# A minibinder against a fungal deaminase-domain protein

The starting design was a 74-residue helical minibinder, set against a CMP/dCMP-type deaminase domain-containing protein from Sordariales. All structures and binding outcomes here were computed, not measured.

Target sequence: MSATTNNQHGAADILRAILNAIQDRLIPITRDSFAKGGDPFGGAILDGANLEAVAVSVNASEECPVYHGELNCIRHFYTLPPEDRPEPKACIFFATHEPCALCLSAFAWTGFPIIYHLFTYEETDELLGMSDDIEIVREIFRVRAPSDTDDSLTARPLYNKENKFFSVRSIDGLVQQVSDEKEREEFKRRFWEVRATYDEFRPRRV

Starting design: GRRRRSEEDEARLQAFEAIFEEFKRDPKYKMTPTTERDFDDLFDLADKADDDPALMAMVLRSLRRLIERVERKA

This is the structural model for those sequences.
């Protein structure tokens, strides 16, 4: 069997692998890190051939402010022996929270073609009081074109979720793609359950 | 029994349903199809949680959070 893409697996298999990685891997290490003062941001890299998580990490912002969960996960991935490291183009990347501009650029540089996330930028702001992802894009990367008004800038998406380097998608969208009704209903339950578990990681002091 | 969820949980669900109907009715709330689907999914999960208190608690917390989101944006 040569290299495979994530298109070799249906939505249900991909979603199951992601939800398992969240519940069995990401939540436990997030809980430990959060108890020590860390933020609840993490990432997981799945081998597209067998959907096993080959790297799972949380942020290491105490080491360096740019070691976001995604970036730290990429760093971890490249510590693996080469024989254990699938090519990024054959991997699926999961981020607990929608990736910031730093991490989006990291995906382009490393070649991960498909990114899924659980929480959006808006939810990160609402739940954690952290709007840095939105602010950075608006301040640094929003270039006014001659035809822009303030309203058009406000209405414009913050970045190209579909582009020549990668696609960024929510796992909510993946739930909707599961064709079997009974299976989709169970995934909806799991989707909301893993989201609700992240209530543990809210700041005690806003 | 025939009604497995507590009277308190039922009353909270009914209150949240009334709020959701108000959000759909009044254009100031700017309901999106995605948010409306999230409410629908959570109410459907509540129907399945009659004998699952942990699931019911999760659904009620999630509904409150969605309500707070819609109110903040209004």
């Amino acid at each position: 069997m040569s290299a495979t893409t994530n298109n070799q697996h249906g939505a249900a298999d991909i979603l199951r692998a992601i939800l398992n990685a969240i519940q069995d891997r990401l939540i436990p290490i997030t809980r430990d890190s959060f108890a020590k003062g860390g933020d609840p941001f993490g990432g997981a890299i799945l081998d597209g051939a067998n959907l096993e998580a080959v790297a799972v990490s949380v942020n290491a912002s105490e080491e360096c402010p740019v070691y976001h969960g995604e970036l730290n996960c990429i760093r971890h991935f490249y510590t693996l022996p080469p024989e254990d490291r699938p090519e990024p183009k054959a991997c699926i990347f999961f981020a607990t929270h929608e990736p910031c501009a730093l991490c989006l650029s990291a995906f382009a540089w490393t070649g991960f073609p498909i990114i899924y996330h659980l929480f959006t930028y808006e939810e990160t702001d609402e739940l954690l009081g952290m709007s840095d992802d939105i602010e950075i894009v608006r301040e640094i990367f929003r270039v006014r074109a001659p035809s822009d008004t303030d309203d058009s800038l406000t209405a414009r998406p913050l970045y190209n979720k579909e582009n020549k380097f990668f696609s960024v998608r929510s796992i909510d969208g993946l739930v909707q793609q599961v064709s079997d009704e009974k299976e989709r209903e169970e995934f909806k339950r799991r989707f909301w359950e893993v989201r609700a578990t992240y209530d543990e990681f809210r700041p005690r002091r806003v | 029994g025939r009604r497995r969820r507590s009277e308190e949980d039922e009353a909270r669900l009914q209150a949240f349903e009334a709020i959701f109907e108000e959000f759909k009715r009044d254009p100031k709330y700017k309901m999106t199809p995605t948010t409306e689907r999230d409410f629908d999914d959570l109410f459907d999960l509540a129907d399945k949680a009659d004998d699952d208190p942990a699931l019911m608690a999760m659904v009620l917390r999630s509904l409150r959070r969605l309500i707070e989101r819609v109110e903040r944006k209004a």

The binder lay with its second and third helices against a mostly helical patch of the target. Binder Leu42, Leu45, Met58 and Ser62 gathered around target Trp192. Salt bridges surrounded them, with the binder's acids meeting target Lys188 and Arg189, and its basic residues meeting target Glu122, Glu123, Glu126, Asp172, Glu185 and Asp199. Throughout, residues numbered above 100 belong to the target and the rest to the binder.

Each round mutated the working design, the best so far, and was judged against it.

## The charged rim

Round 1 combined K48Y and R65A. Lys48 had formed a salt bridge with target Glu185, while Arg65 had packed against Leu127 and paired with Asp199, close to the like-charged Arg202. Our model estimated that the pair greatly diminished binding. Tyr48 only grazed Arg189, Ala65 made no lasting contact, and binder Arg61 lost its bridge to Asp199. Losing these charge pairs probably hurt, though neither mutation could be blamed alone.

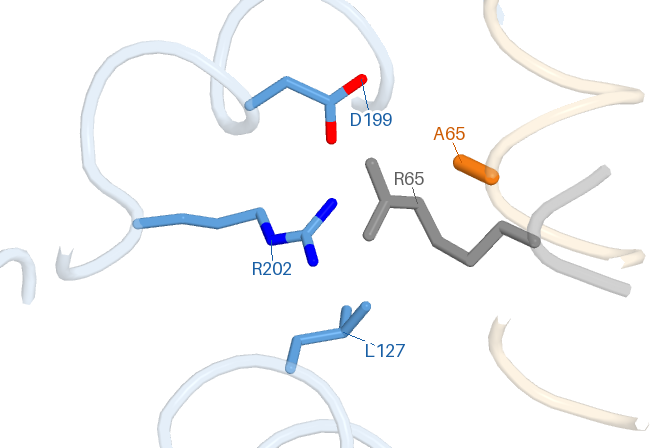
R65A near target Leu127, Asp199 and Arg202, with the old side chain gray, the new one orange and target residues blue. The close-ups each come from a single predicted structure, whose polar contacts are dashed; the text follows the consensus of the predictions, so the two can differ.

Round 2 paired L55I with R61E. Leu55 had rested on target Arg189, and Arg61 had bridged to Asp199. The combination appeared detrimental to predicted binding. Ile55 kept the packing, but Glu61 put a negative charge beside Asp199, and binder Asp52 lost its bridge to Arg189. Charge repulsion was the likelier cause, although it was not tested separately.

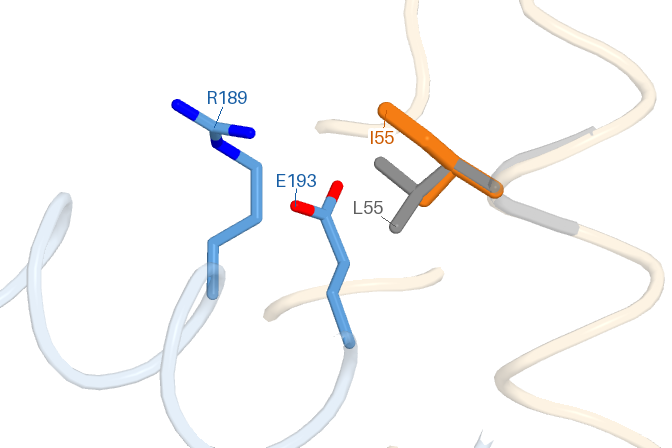
L55I with target Arg189 and Glu193.

Round 3 tried R37Q. Arg37 had paired with target Asp172 and packed against Gln176. The computed outcome was a loss of binding. Gln37 merely brushed Gln176 and Lys188, suggesting that a shorter, neutral side chain could not replace arginine's reach and charge. The starting design remained the working design.

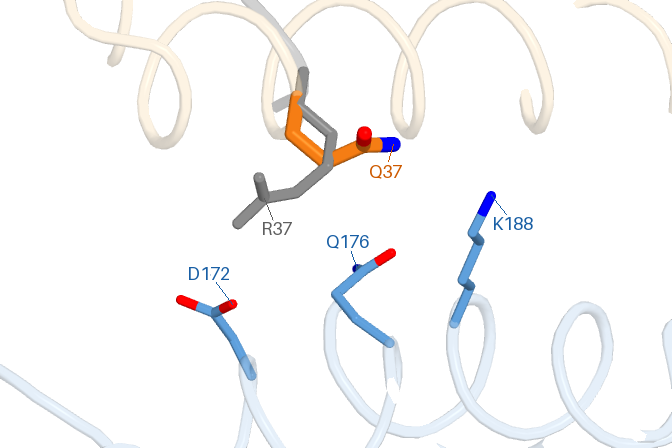
R37Q with target Asp172, Gln176 and Lys188.

## Around target Trp192 and Asp199

Round 4 made D38W and D52M. Asp38 had touched target Trp192 while sitting near Asp172, another acid, and Asp52 had bridged from a loop to Arg189. For predicted binding, the pair was neutral, and it was not kept. The binder shifted, with Trp38 packing against Phe119, Glu123, Leu127 and Trp192, and Met52 finding no steady partner. Binder Thr32 and Thr34 gained contacts, but Lys48 lost its salt bridge and Arg37 and Ser62 lost packing. Gains and losses may have cancelled.

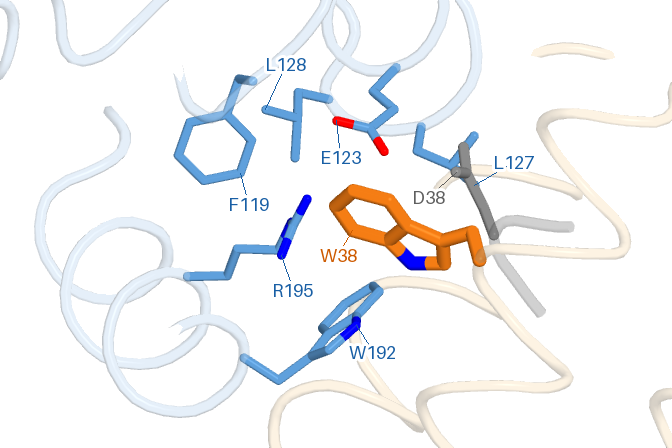
D38W, with the old binder laid onto the new pose, among target Phe119, Glu123, Leu127, Leu128, Trp192 and Arg195.

Round 5 brought L42F and R69K. Leu42 had packed on target Trp192, and Arg69 had lain against Glu123 and Glu126, bridging to both, near Arg195. The bottom line was far poorer predicted binding. The model could not place the binder with confidence, so there were no new contacts to interpret. Phenylalanine may have crowded Trp192, but the lysine's share was unknown.

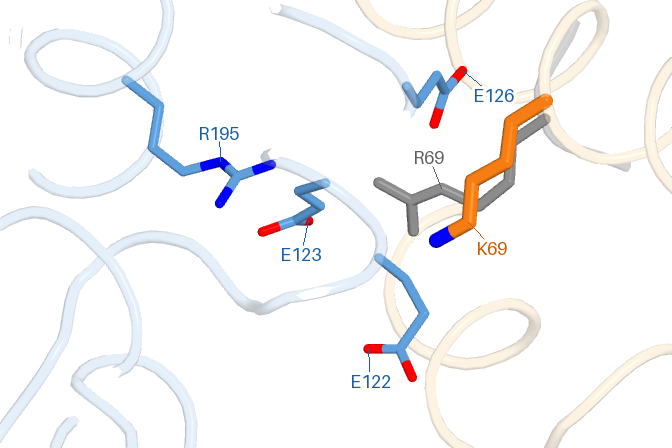
R69K with target Glu122, Glu123, Glu126 and Arg195.

Round 6 tested R65V, replacing the arginine that touched target Leu127 and bridged to Asp199 near Arg202. In this mutant, modelled binding was preserved, and the working design stayed as it was. Val65 made only glancing contact with those residues, while binder Lys73 gained packing on Glu126. Relief from repulsion by Arg202 may have offset the lost bridge.

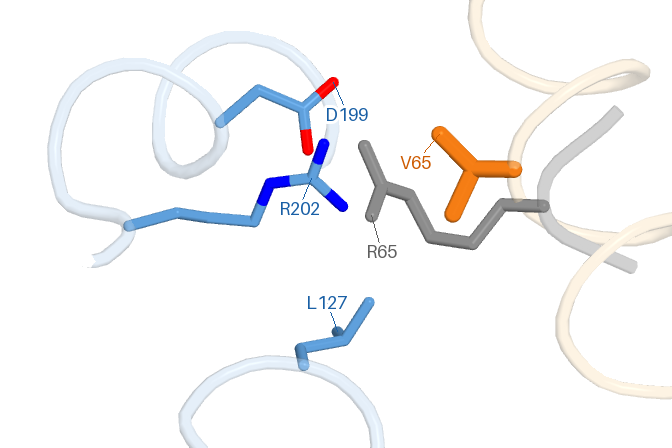
R65V with target Leu127, Asp199 and Arg202.

Round 7 made D38E, lengthening the acid that touched target Trp192 near Asp172. Our model estimated that it did not appreciably change binding, and it was set aside. Glu38 still packed on Trp192 but now lay near Glu123, apparently trading one repulsive neighbour for another. Binder Asp52 also lost its bridge to Arg189.

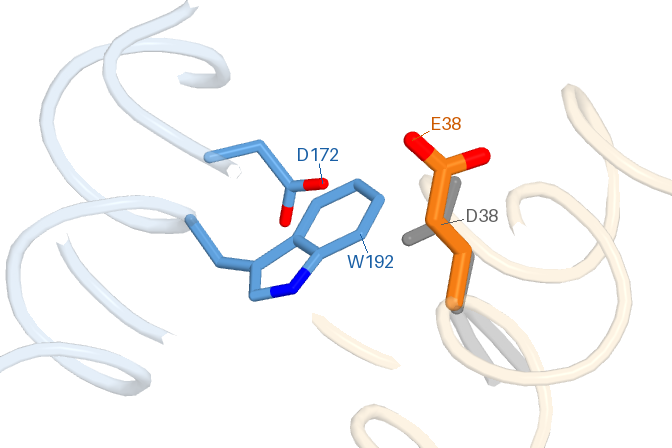
D38E with target Asp172 and Trp192.

Round 8 introduced L42Y, replacing the leucine that lay against target Trp192. The mutation appeared severely detrimental to predicted binding. Again no reliable pose emerged, this time from a single change. Together with the phenylalanine variant, this suggested that the space beside Trp192 fitted leucine but not a larger, rigid ring.

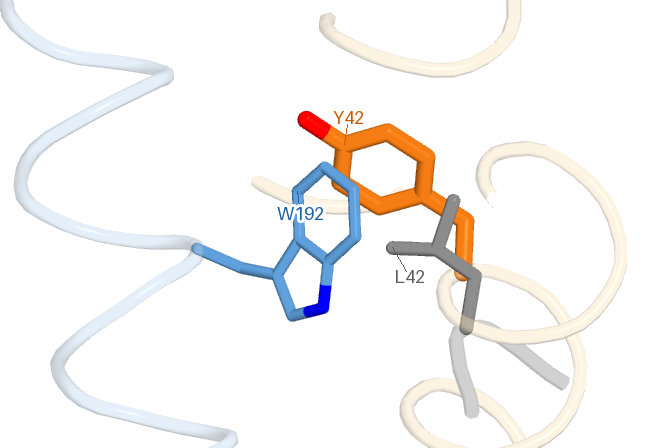
L42Y with target Trp192.

Round 9 combined D38W with S62N. Both old residues had touched target Trp192, with Asp38 also near the like-charged Asp172. The computed outcome was a gain in binding, and both mutations entered the working design. Trp38 packed against Glu123, Asp172, Phe191, Trp192 and Arg195 and hydrogen-bonded to Asp172, while Asn62 stayed on Trp192. Tryptophan offers a broad surface and a ring NH, which plausibly turned an unfavourable neighbour into a partner. Credit belonged to the pair, however, since D38W had brought no net gain alongside D52M.

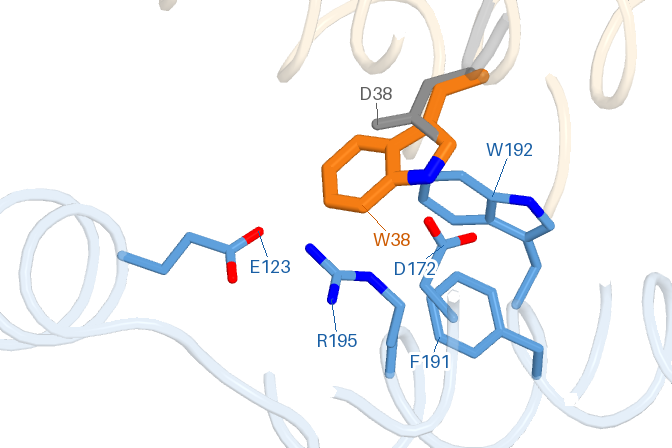
D38W among target Glu123, Asp172, Phe191, Trp192 and Arg195.

## The first helix and the target's acidic patch

Round 10 made A15E in the binder's first helix, where Ala15 had no steady contact with the target. For predicted binding, it was neutral, and it was not adopted. Glu15 made no lasting contact either, so its charge was presumably too distant to matter.

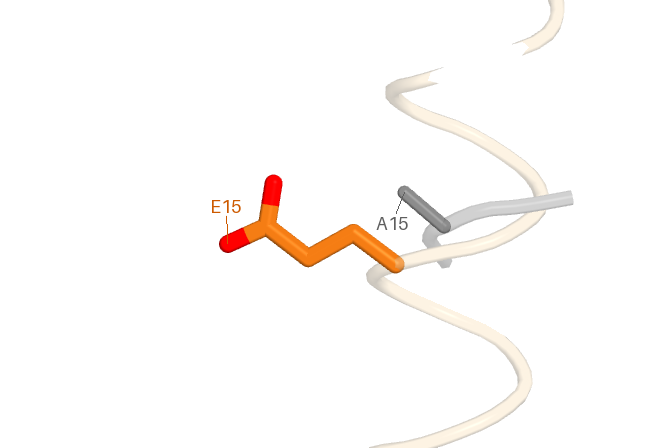
A15E, with no target residue near enough to draw.

Round 11 tried R69M. Arg69 had bridged to target Glu123 and Glu126 and packed on the latter, close to Arg195. The bottom line was improved predicted binding, and Met69 joined the working design. It packed against both glutamates, while binder Asn62 gained a hydrogen bond to the backbone of Trp192 and Arg61 gained packing on Asp199. Methionine probably kept a long side chain's contact without the repulsion from Arg195. Exposed salt bridges compete with water and can be worth less than they look.

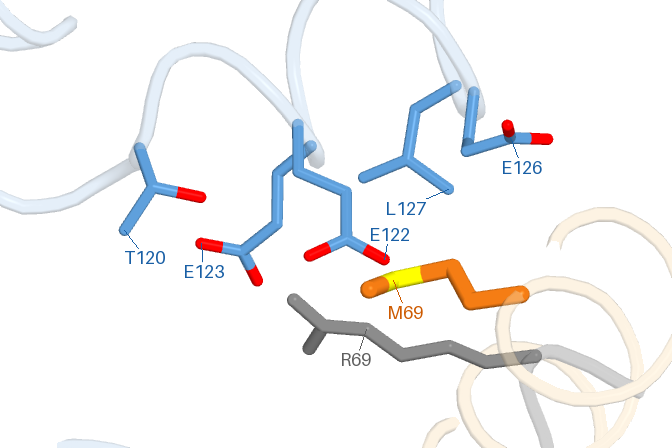
R69M with target Thr120, Glu122, Glu123, Glu126 and Leu127.

Round 12 returned to the first helix with I19A, where Ile19 had no lasting contact with the target. In this mutant, modelled binding was preserved, and the change was not carried forward. Ala19 was likewise out of contact, as expected for a position away from the interface.

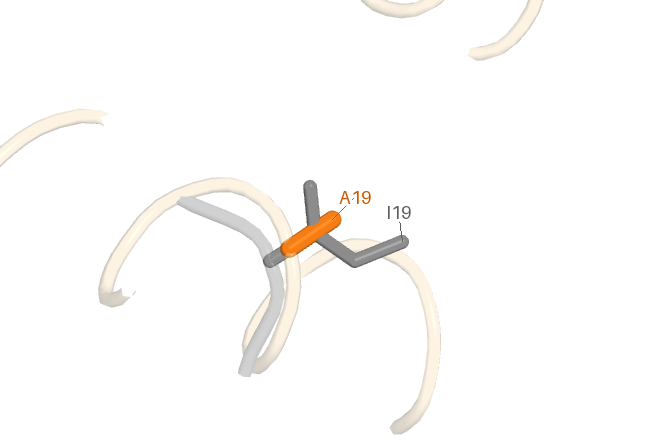
I19A, with no target residue within drawing distance.

Round 13 tested W38K. Trp38 had nestled among target Glu123, Asp172, Phe191, Trp192 and Arg195, hydrogen-bonding to Asp172. Our model estimated that the mutation diminished binding, so Trp38 stayed. Lys38 bridged to Glu123 and still touched Trp192, but gave up the hydrogen bond and the remaining packing, and sat near the positive Arg195. New contacts from binder Met69 to Glu122 and Arg72 to Asp125 did not compensate. This site, lined with both charges, seemed to prefer a broad neutral ring.

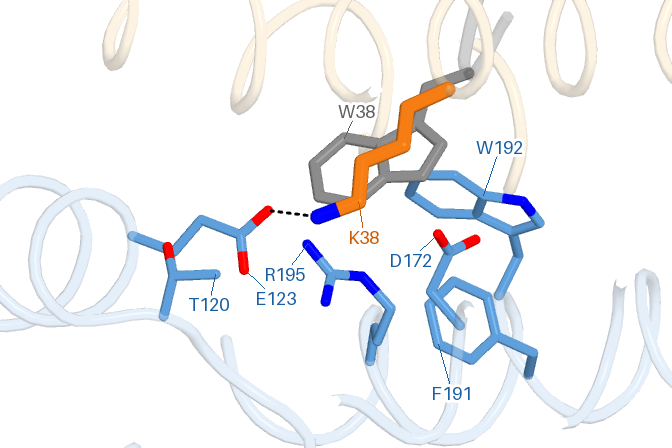
W38K with target Thr120, Glu123, Asp172, Phe191, Trp192 and Arg195.

## Along the third helix and the interface edges

Round 14 revisited R65V, now alongside Trp38, Asn62 and Met69. Arg65 had been packing on target Asp199 and Arg202, attracted by one and repelled by the other. The mutation appeared beneficial to predicted binding and became part of the working design. Val65 settled on Leu127, and Asn62 gained contact with Ala196. Binder Arg64 picked up a bridge to Asp199, though it too lay near Arg202. Firmer hydrophobic packing and this replacement bridge, neither seen in round 6, may explain why the same mutation fared differently.

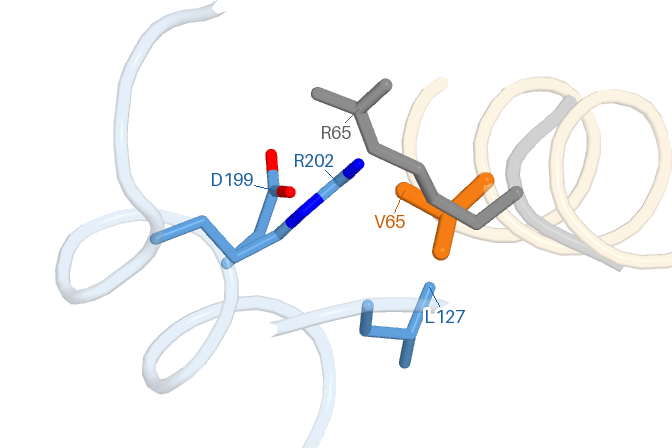
R65V beside target Leu127, Asp199 and Arg202.

Round 15 paired L55E with R64Q. Leu55 had packed on target Arg189, and Arg64 had bridged to Asp199 near Arg202. The computed outcome was no real change in binding, and neither was retained. Glu55 kept the packing and added a bridge to Arg189, but approached the acidic Glu193, while Gln64 lost steady contact. Each position exchanged an attraction and a repulsion together, which may have left the balance even.

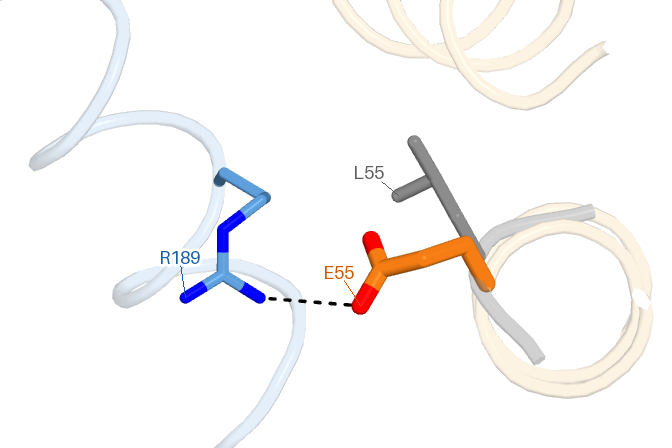
L55E with target Arg189.

Round 16 made R72I. Arg72 had packed on target Glu126 and hydrogen-bonded to its backbone. For predicted binding, the mutation was neutral, and Arg72 stayed. Ile72 kept the packing without the hydrogen bond, suggesting that this peripheral bond contributed little.

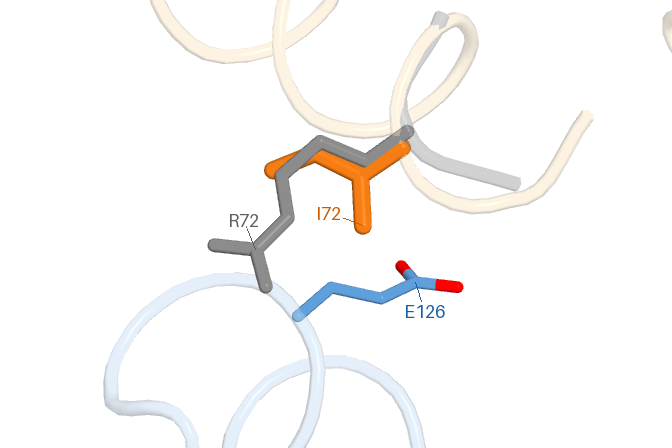
R72I with target Glu126.

Round 17 tried T34K in the second helix, where Thr34 had only skimmed target Asp172. The bottom line was that predicted binding was unaffected, and the working design stood. Lys34 brushed Thr120 and Asp172 without forming a salt bridge, so proximity to an acid was apparently not enough.

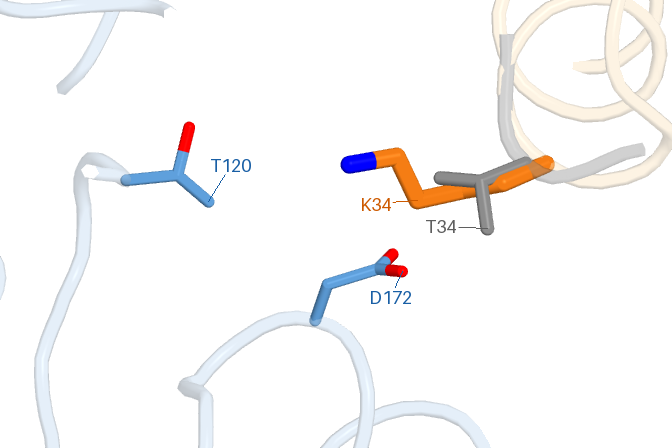
T34K with target Thr120 and Asp172.

## The whole interface

The best design carried D38W, S62N, R65V and R69M. It had a confidently modelled interface and was predicted to bind far better than the starting design.

Final design: GRRRRSEEDEARLQAFEAIFEEFKRDPKYKMTPTTERWFDDLFDLADKADDDPALMAMVLRNLRVLIEMVERKA

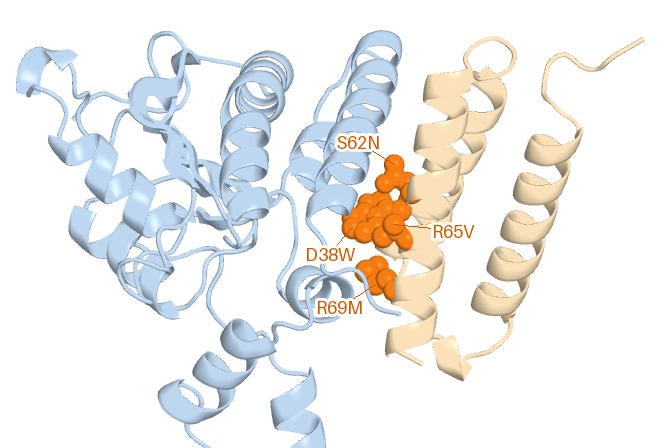
The final complex, with the target pale blue, the binder pale orange and side chains that differ from the start as orange spheres.

The predictions favoured a largely nonpolar centre around target Trp192, formed by binder Trp38, Leu42, Leu45, Met58 and Leu66, with Asn62 reaching its backbone. Position 38 did best with tryptophan, adopted together with Asn62, and position 42 with leucine. Uncharged side chains suited positions near the target's arginines: methionine at 69 against Glu126 and, once the other mutations were present, valine at 65 against Leu127.

At the rim, the predictions favoured keeping Arg37 opposite target Asp172 and, on evidence from paired mutations only, Lys48 opposite Glu185 and Arg61 opposite Asp199. Binder Asp41 and Lys73 also held salt bridges, to Lys188 and Glu122, but were never varied. The changes tried at 15, 19, 34 and 72 mattered little. The models argued against aromatic rings at 42, lysine in place of Trp38 and, more tentatively, an acid at 61 facing Asp199.